Substitutions in a minibinder against a bacterial folate enzyme

The starting design is a 90-residue minibinder modelled against bifunctional 5,10-methylene-tetrahydrofolate dehydrogenase/cyclohydrolase from Gammaproteobacteria, possibly just one domain of it. Its second helix and the preceding loop lie against a target helix, its second strand pairs with a target strand, and its third strand meets another helix.

Target sequence: MAAKIISGTELSKQIKANLADKITHYIEQGKRAPGLAVILVGADPASQIYVGNKRKSCEEVGILSKSYDLPETTTQNELLAIIDQLNADKNIDGIFGATPLAKTN

Starting design: NNKKEKEKKRITLEGPKIPPELSAKEFYELFHGPFIWKATVEGKSYIFSLTFDPKTEEFESEAIGEELPEELKEKIEELKEELKEKIKSQ

The predicted pose of the binder on its target:
Amino acid sequence: MAAKIISGTELSKQIKANLADKITHYIEQGKRAPGLAVILVGADPASQIYVGNKRKSCEEVGILSKSYDLPETTTQNELLAIIDQLNADKNIDGIFGATPLAKTN
Amino acid sequence: NNKKEKEKKRITLEGPKIPPELSAKEFYELFHGPFIWKATVEGKSYIFSLTFDPKTEEFESEAIGEELPEELKEKIEELKEELKEKIKSQ
């Protein structure tokens, strides 16, 4: 007799469906959609897939996403400036992502 | 009226602001992370991430860029406990 296993993918779909309904309800009441920024530093292919999947998940549940695709040469001070902008943005509730910064000097 | 300040460094933390319509549990169960946090230690800024693991209900931290000073690492462990308590109370 085969054991029944609920995969992480199936659970994730159930959570997304629940949240999509909740977010739709909030928007119908006149509230703003939640907003997330997604930062990718560099062109690492695995990270590009990760960012793409994250943006798609936001779209599926009704969360606004704002992408920041930064060059591999981005310095820590430049990243901090973007983080400061996003933390001050009233439409952005959180920031996803990050890859190791390129070392400078 | 001189204040005898404690010898601890001043640390500030900035991270995600959970929308009032969501509980902490709902927020972190949907958005595991990594979430980017900014820390300031005595005027110098650092970047780290926190990722929530829904199976263990633990937060994992990772430095981004420069390594974190020891005082900040200790503060991050306190933050992880605060977030875990908030999730439990939801």
């Amino acid at each position: 007799m085969a054991a029944k296993i609920i995969s992480g993918t199936e659970l994730s779909k159930q959570i997304k469906a629940n949240l999509a309904d909740k977010i739709t309800h909030y928007i119908e009441q006149g509230k703003r959609a939640p907003g997330l920024a997604v930062i990718l530093v560099g062109a690492d292919p695995a990270s590009q897939i990760y960012v793409g999947n994250k943006r798609k998940s936001c779209e599926e549940v009704g969360i606004l996403s704002k992408s920041y695709d930064l060059p591999e040469t981005t310095t820590q001070n430049e990243l901090l400036a973007i983080i400061d902008q996003l933390n001050a943005d009233k439409n952005i509730d959180g920031i996803f992502g990050a890859t190791p910064l390129a070392k400078t000097n | 009226n001189n204040k005898k300040e404690k010898e601890k460094k001043r640390i500030t933390l900035e991270g995600p602001k959970i929308p009032p319509e969501l509980s902490a549990k709902e927020f972190y169960e949907l958005f595991h992370g990594p979430f980017i946090w900014k820390a300031t230690v005595e005027g110098k800024s650092y970047i780290f991430s926190l990722t929530f693991d829904p199976k263990t209900e633990e937060f994992e931290s990772e430095a981004i860029g420069e390594e974190l000073p020891e005082e900040l690492k200790e503060k991050i462990e306190e933050l992880k406990e605060e977030l875990k308590e908030k999730i439990k109370s939801q």

None of these binders has been made or assayed; all structures and outcomes are computed. Each trial alters the reference, the best design so far.

Trial 1. Binder Glu29, in the second helix, grazes target Ile15. What does p.Glu29Gln do?

Prediction: Affinity is essentially unchanged. Gln29 makes no lasting contact, so charge at this peripheral position probably matters little.

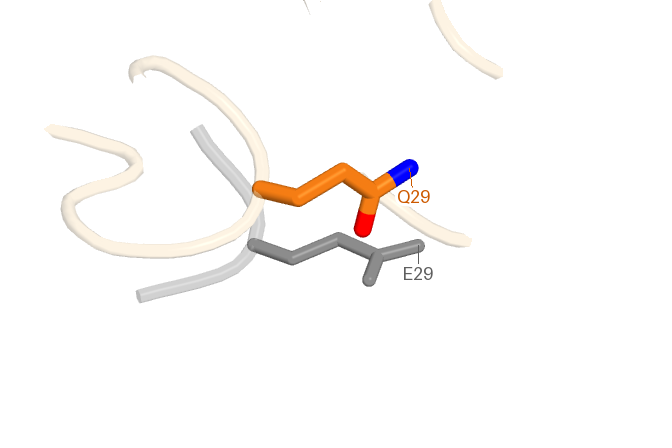
The p.Glu29Gln site, with the old side chain gray and the new one orange; target residues, blue in these close-ups, are too distant to appear. The close-ups each come from a single predicted structure, whose polar contacts are dashed; the text goes by what most predictions agree on, which may be fewer bonds.

Trial 2. Binder Glu21, in a loop, rests against target Tyr26. How does p.Glu21Ala fare?

Prediction: Affinity is higher, and this design becomes the reference. Ala21 touches target Ile23 as well as Tyr26, and elsewhere binder Glu67 gains a salt bridge to target Lys103. A methyl group may suit this nonpolar patch better than a carboxylate, which prefers water.

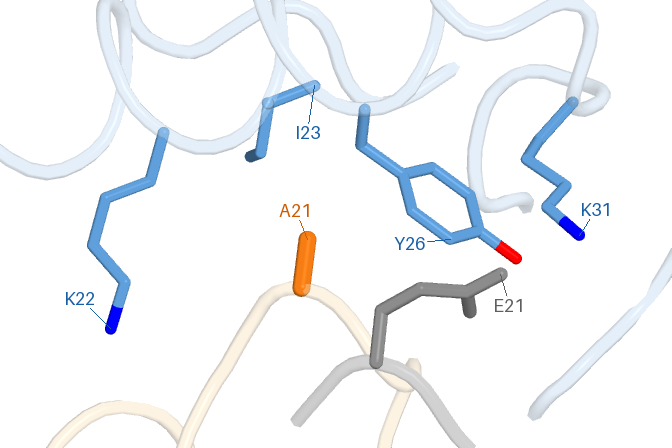
The p.Glu21Ala site with target Lys22, Ile23, Tyr26 and Lys31.

Trial 3. Binder Ile36, in the second strand, contacts target Ile83, Ile95 and Gly97 and forms a backbone hydrogen bond with Ile95. What follows from p.Ile36Leu?

Prediction: Affinity holds steady. Leu36 keeps these interactions, suggesting that either branching pattern fits this hydrophobic site.

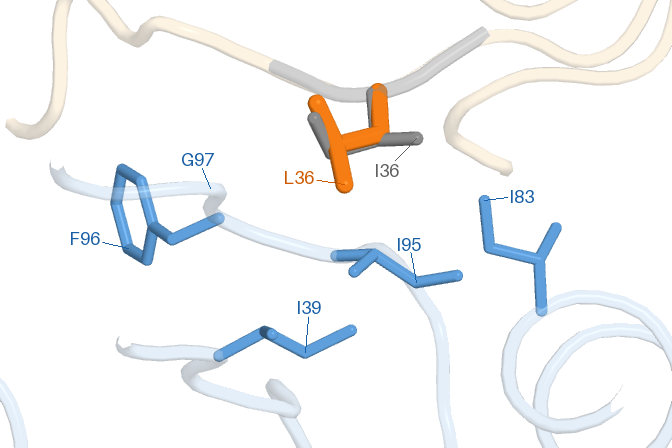
The p.Ile36Leu site with target Ile39, Ile83, Ile95, Phe96 and Gly97.

Trial 4. Binder Ile47, in the third strand, nestles against target Leu79, Leu80 and Ile83. What is the effect of p.Ile47Glu?

Prediction: Affinity is much lower. Glu47 hydrogen-bonds to target Gln76 and still touches Leu80, but loses Leu79 and Ile83. The new bond probably cannot repay the lost packing and the cost of placing a charge on a greasy surface.

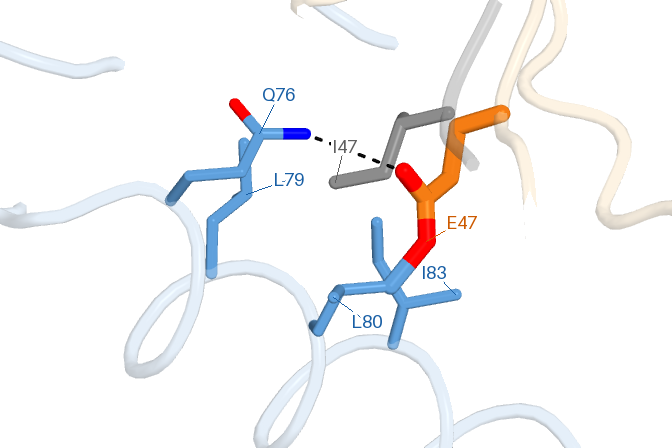
The p.Ile47Glu site with target Gln76, Leu79, Leu80 and Ile83.

Trial 5. Binder Ile64, in a loop, leans on target Leu101. How does p.Ile64Met compare?

Prediction: Affinity is about the same. Met64 leaves Leu101 and only brushes target Gln76 and Leu79, so the original contact appears dispensable.

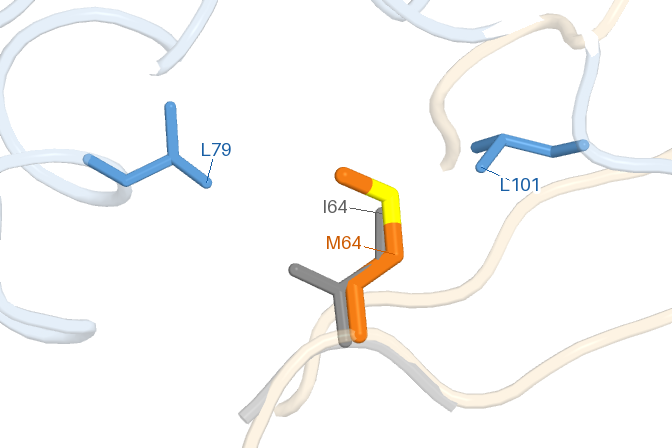
The p.Ile64Met site with target Leu79 and Leu101.

Trial 6. Binder Glu67, in a loop, lies against target Lys103 and forms a salt bridge with it. What does p.Glu67Leu do?

Prediction: There is no appreciable change in affinity, although Leu67 has no stable partner. The bridge probably contributes little, as is common for ion pairs exposed to water.

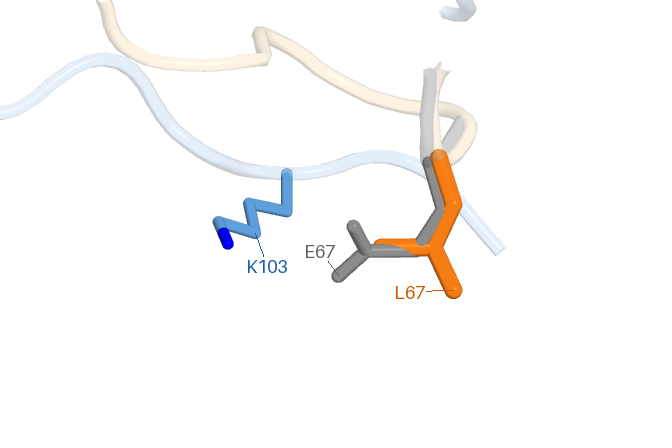
The p.Glu67Leu site with target Lys103.

Trial 7. Binder Pro20, in a loop, touches target Tyr26. What comes of p.Pro20Phe?

Prediction: Affinity stays level. Phe20 meets the same tyrosine and finds no further partner, so the larger ring seems to add little.

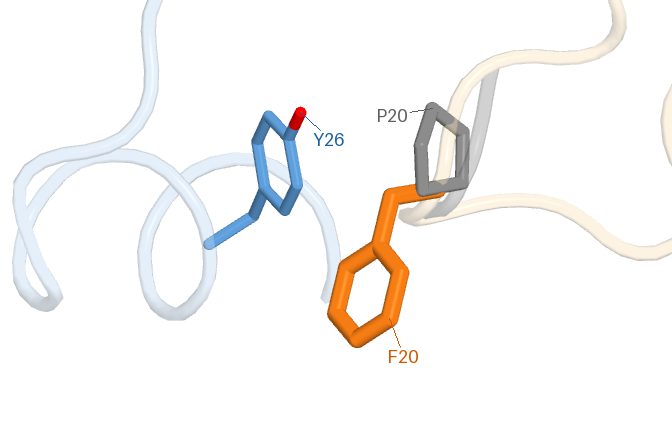
The p.Pro20Phe site with target Tyr26.

Trial 8. Binder Ser23, in the same loop, has no consistent target contact. How does p.Ser23Glu fare?

Prediction: Affinity is similar to that of the reference. Glu23 only skims target Lys22; the opposite charges form no salt bridge, which may explain the lack of gain.

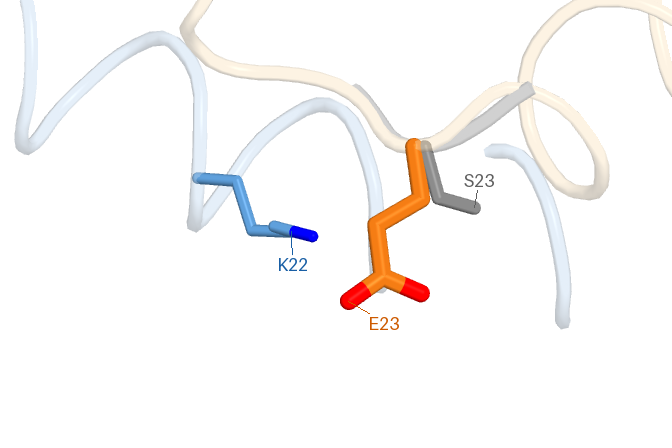
The p.Ser23Glu site with target Lys22.

Trial 9. Binder Glu66, in a loop, hydrogen-bonds through its backbone to target Gln76. What follows from p.Glu66Gln?

Prediction: Affinity hardly moves. Gln66 rests against Gln76 without that bond, suggesting that neither the bond nor the charge is essential.

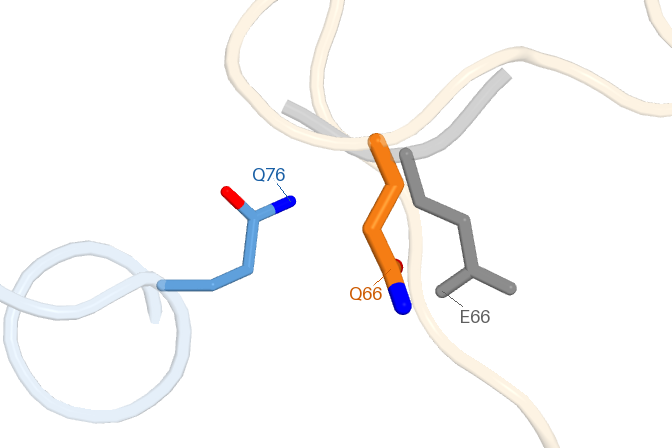
The p.Glu66Gln site with target Gln76.

Trial 10. Binder Ile36 sits against target Ile83, Ile95 and Gly97, with its backbone paired to Ile95. What is the effect of p.Ile36Glu?

Prediction: Affinity is lower. Glu36 retains the pairing and the Ile95 contact and hydrogen-bonds to target Thr99, but loses Ile83 and Gly97. Since leucine is tolerated, the site probably needs nonpolar bulk more than one exact shape.

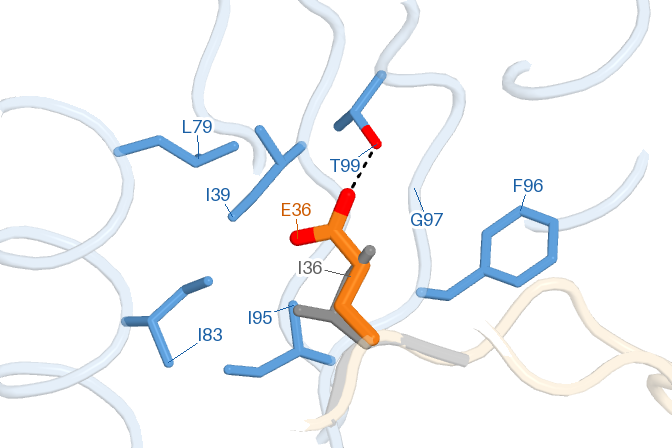
The p.Ile36Glu site with target Ile39, Leu79, Ile83, Ile95, Phe96, Gly97 and Thr99.

Trial 11. Binder Glu14, in the first strand, lies near the similarly charged target Asp84. How does p.Glu14Ile compare?

Prediction: Affinity is effectively the same. Ile14 removes the like-charge pair and touches target Asn87. Any repulsion may be weak to begin with, or a polar neighbor may offer isoleucine little.

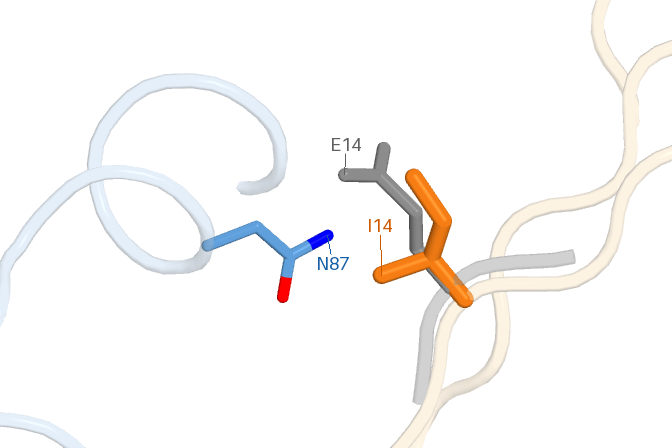
The p.Glu14Ile site with target Asn87.

Trial 12. Binder Ile47 covers target Leu79, Leu80 and Ile83. What does p.Ile47Thr do?

Prediction: The result is lower affinity. Like glutamate, Thr47 keeps Leu80 and hydrogen-bonds to target Gln76 while giving up Leu79 and Ile83. Threonine is neutral, so lost hydrophobic contact probably hurts in itself, with glutamate's charge adding a further penalty.

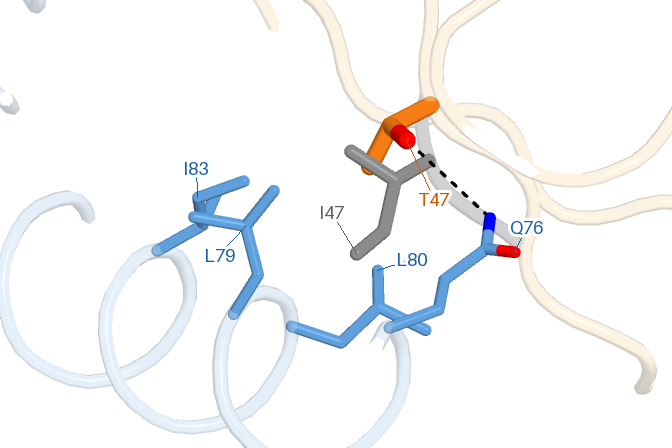
The p.Ile47Thr site with target Gln76, Leu79, Leu80 and Ile83.

Trial 13. Binder Phe27, in the second helix, contacts target Leu36. What comes of p.Phe27Thr?

Prediction: Affinity shows no real shift. Thr27 makes no persistent contact, which suggests that this ring contributes little to the interface.

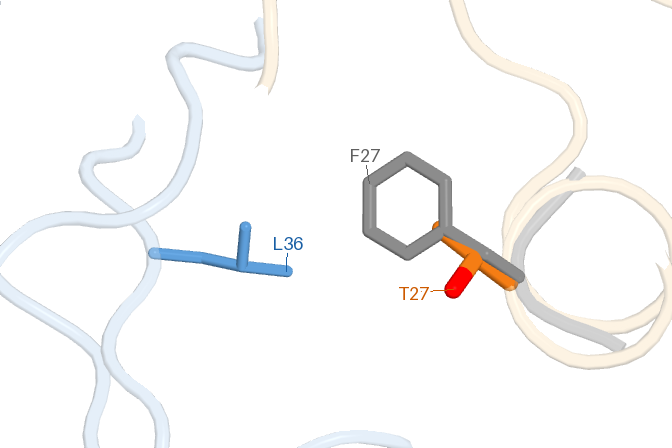
The p.Phe27Thr site with target Leu36.

Trial 14. Binder Phe35, in the second strand, lies against target Phe96. How does p.Phe35Arg fare?

Prediction: Affinity is comparable. Arg35 still contacts Phe96, its long side chain perhaps standing in for the ring. Elsewhere, binder Lys17 gains a hydrogen bond to the backbone of target Ile92, while the second helix loses some contacts.

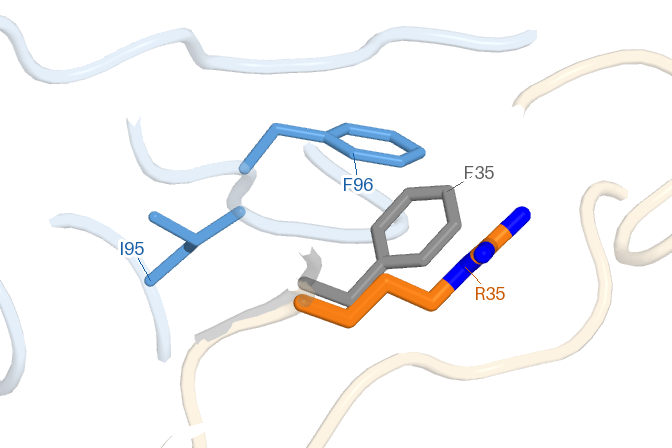
The p.Phe35Arg site with target Ile95 and Phe96.

Trial 15. Binder Leu30, in the second helix, touches target Lys16, Leu19 and Val61. What follows from p.Leu30Ile?

Prediction: Affinity remains about where it is. Ile30 trades Val61 for target Ile15 and keeps its other partners, apparently an even exchange of nonpolar contact.

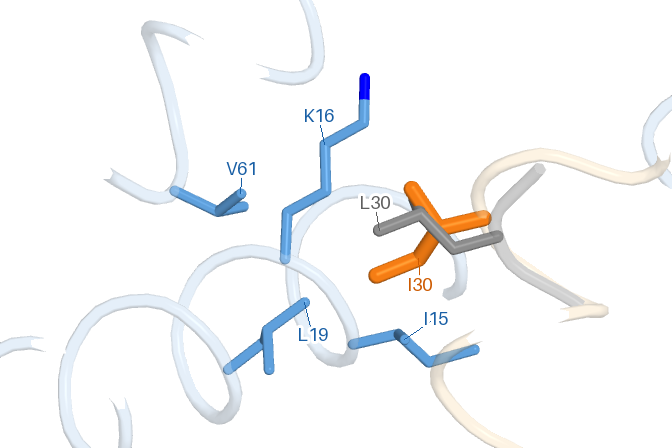
The p.Leu30Ile site with target Ile15, Lys16, Leu19 and Val61.

Trial 16. Binder Glu26, in the second helix, rests on target Leu19 and forms a salt bridge with Lys22. What is the effect of p.Glu26Leu?

Prediction: Affinity is higher, and the substitution is kept. Leu26 lies against target Asn18, Leu19 and Lys22. The nearby loop rearranges its contacts: binder Pro19 and Leu22 gain target Tyr26, while Pro20 loses it and Ala21 loses target Ile23. Covering Leu19 and the hydrocarbon stem of Lys22 plausibly outweighs the lost bridge.

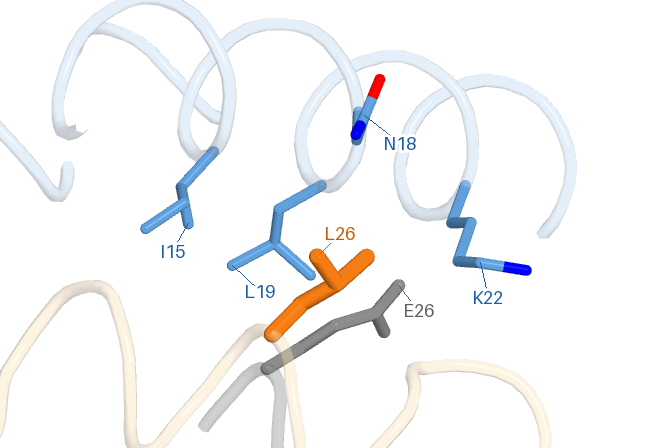
The p.Glu26Leu site with target Ile15, Asn18, Leu19 and Lys22.

The best design overall is p.Glu21Ala + p.Glu26Leu. Its predicted affinity is much higher than that of the starting design, and its interface is modelled with confidence.

Final design: NNKKEKEKKRITLEGPKIPPALSAKLFYELFHGPFIWKATVEGKSYIFSLTFDPKTEEFESEAIGEELPEELKEKIEELKEELKEKIKSQ

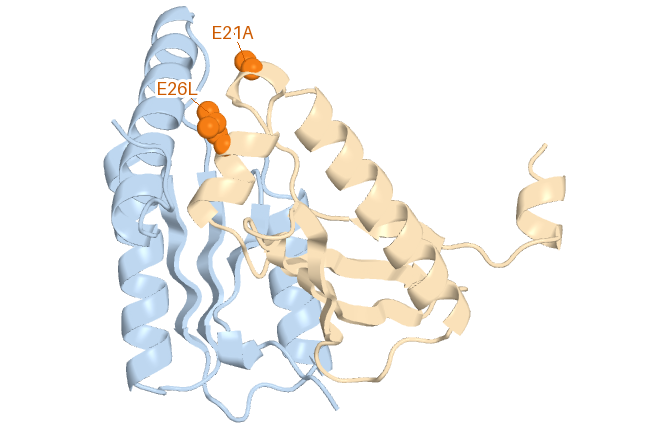
The final complex, with the target pale blue, the binder pale orange and the substituted side chains as orange spheres.

The predictions favor nonpolar side chains at two areas of this target. Around target Leu79, Leu80, Ile83 and Ile95, they favor isoleucine at binder position 47 and isoleucine or leucine at 36. Along the target helix from Asn18 to Tyr26, they favor alanine at binder position 21 and leucine at 26 over glutamate, with leucine or isoleucine at 30.

The final model also seats binder Phe31 against target Leu36, Ser57, Cys58 and Ile63, bridges binder Lys38 to target Asp84, and makes backbone bonds to target Asp93, Ile95 and Gly97, though no trial isolates their worth. Binder positions 14, 20, 23, 27, 29, 35, 64, 66 and 67 accept the substitutions tried, without predicted gain. The main things to avoid are charge at 36 or 47 and a small polar residue at 47, even when they offer a new hydrogen bond.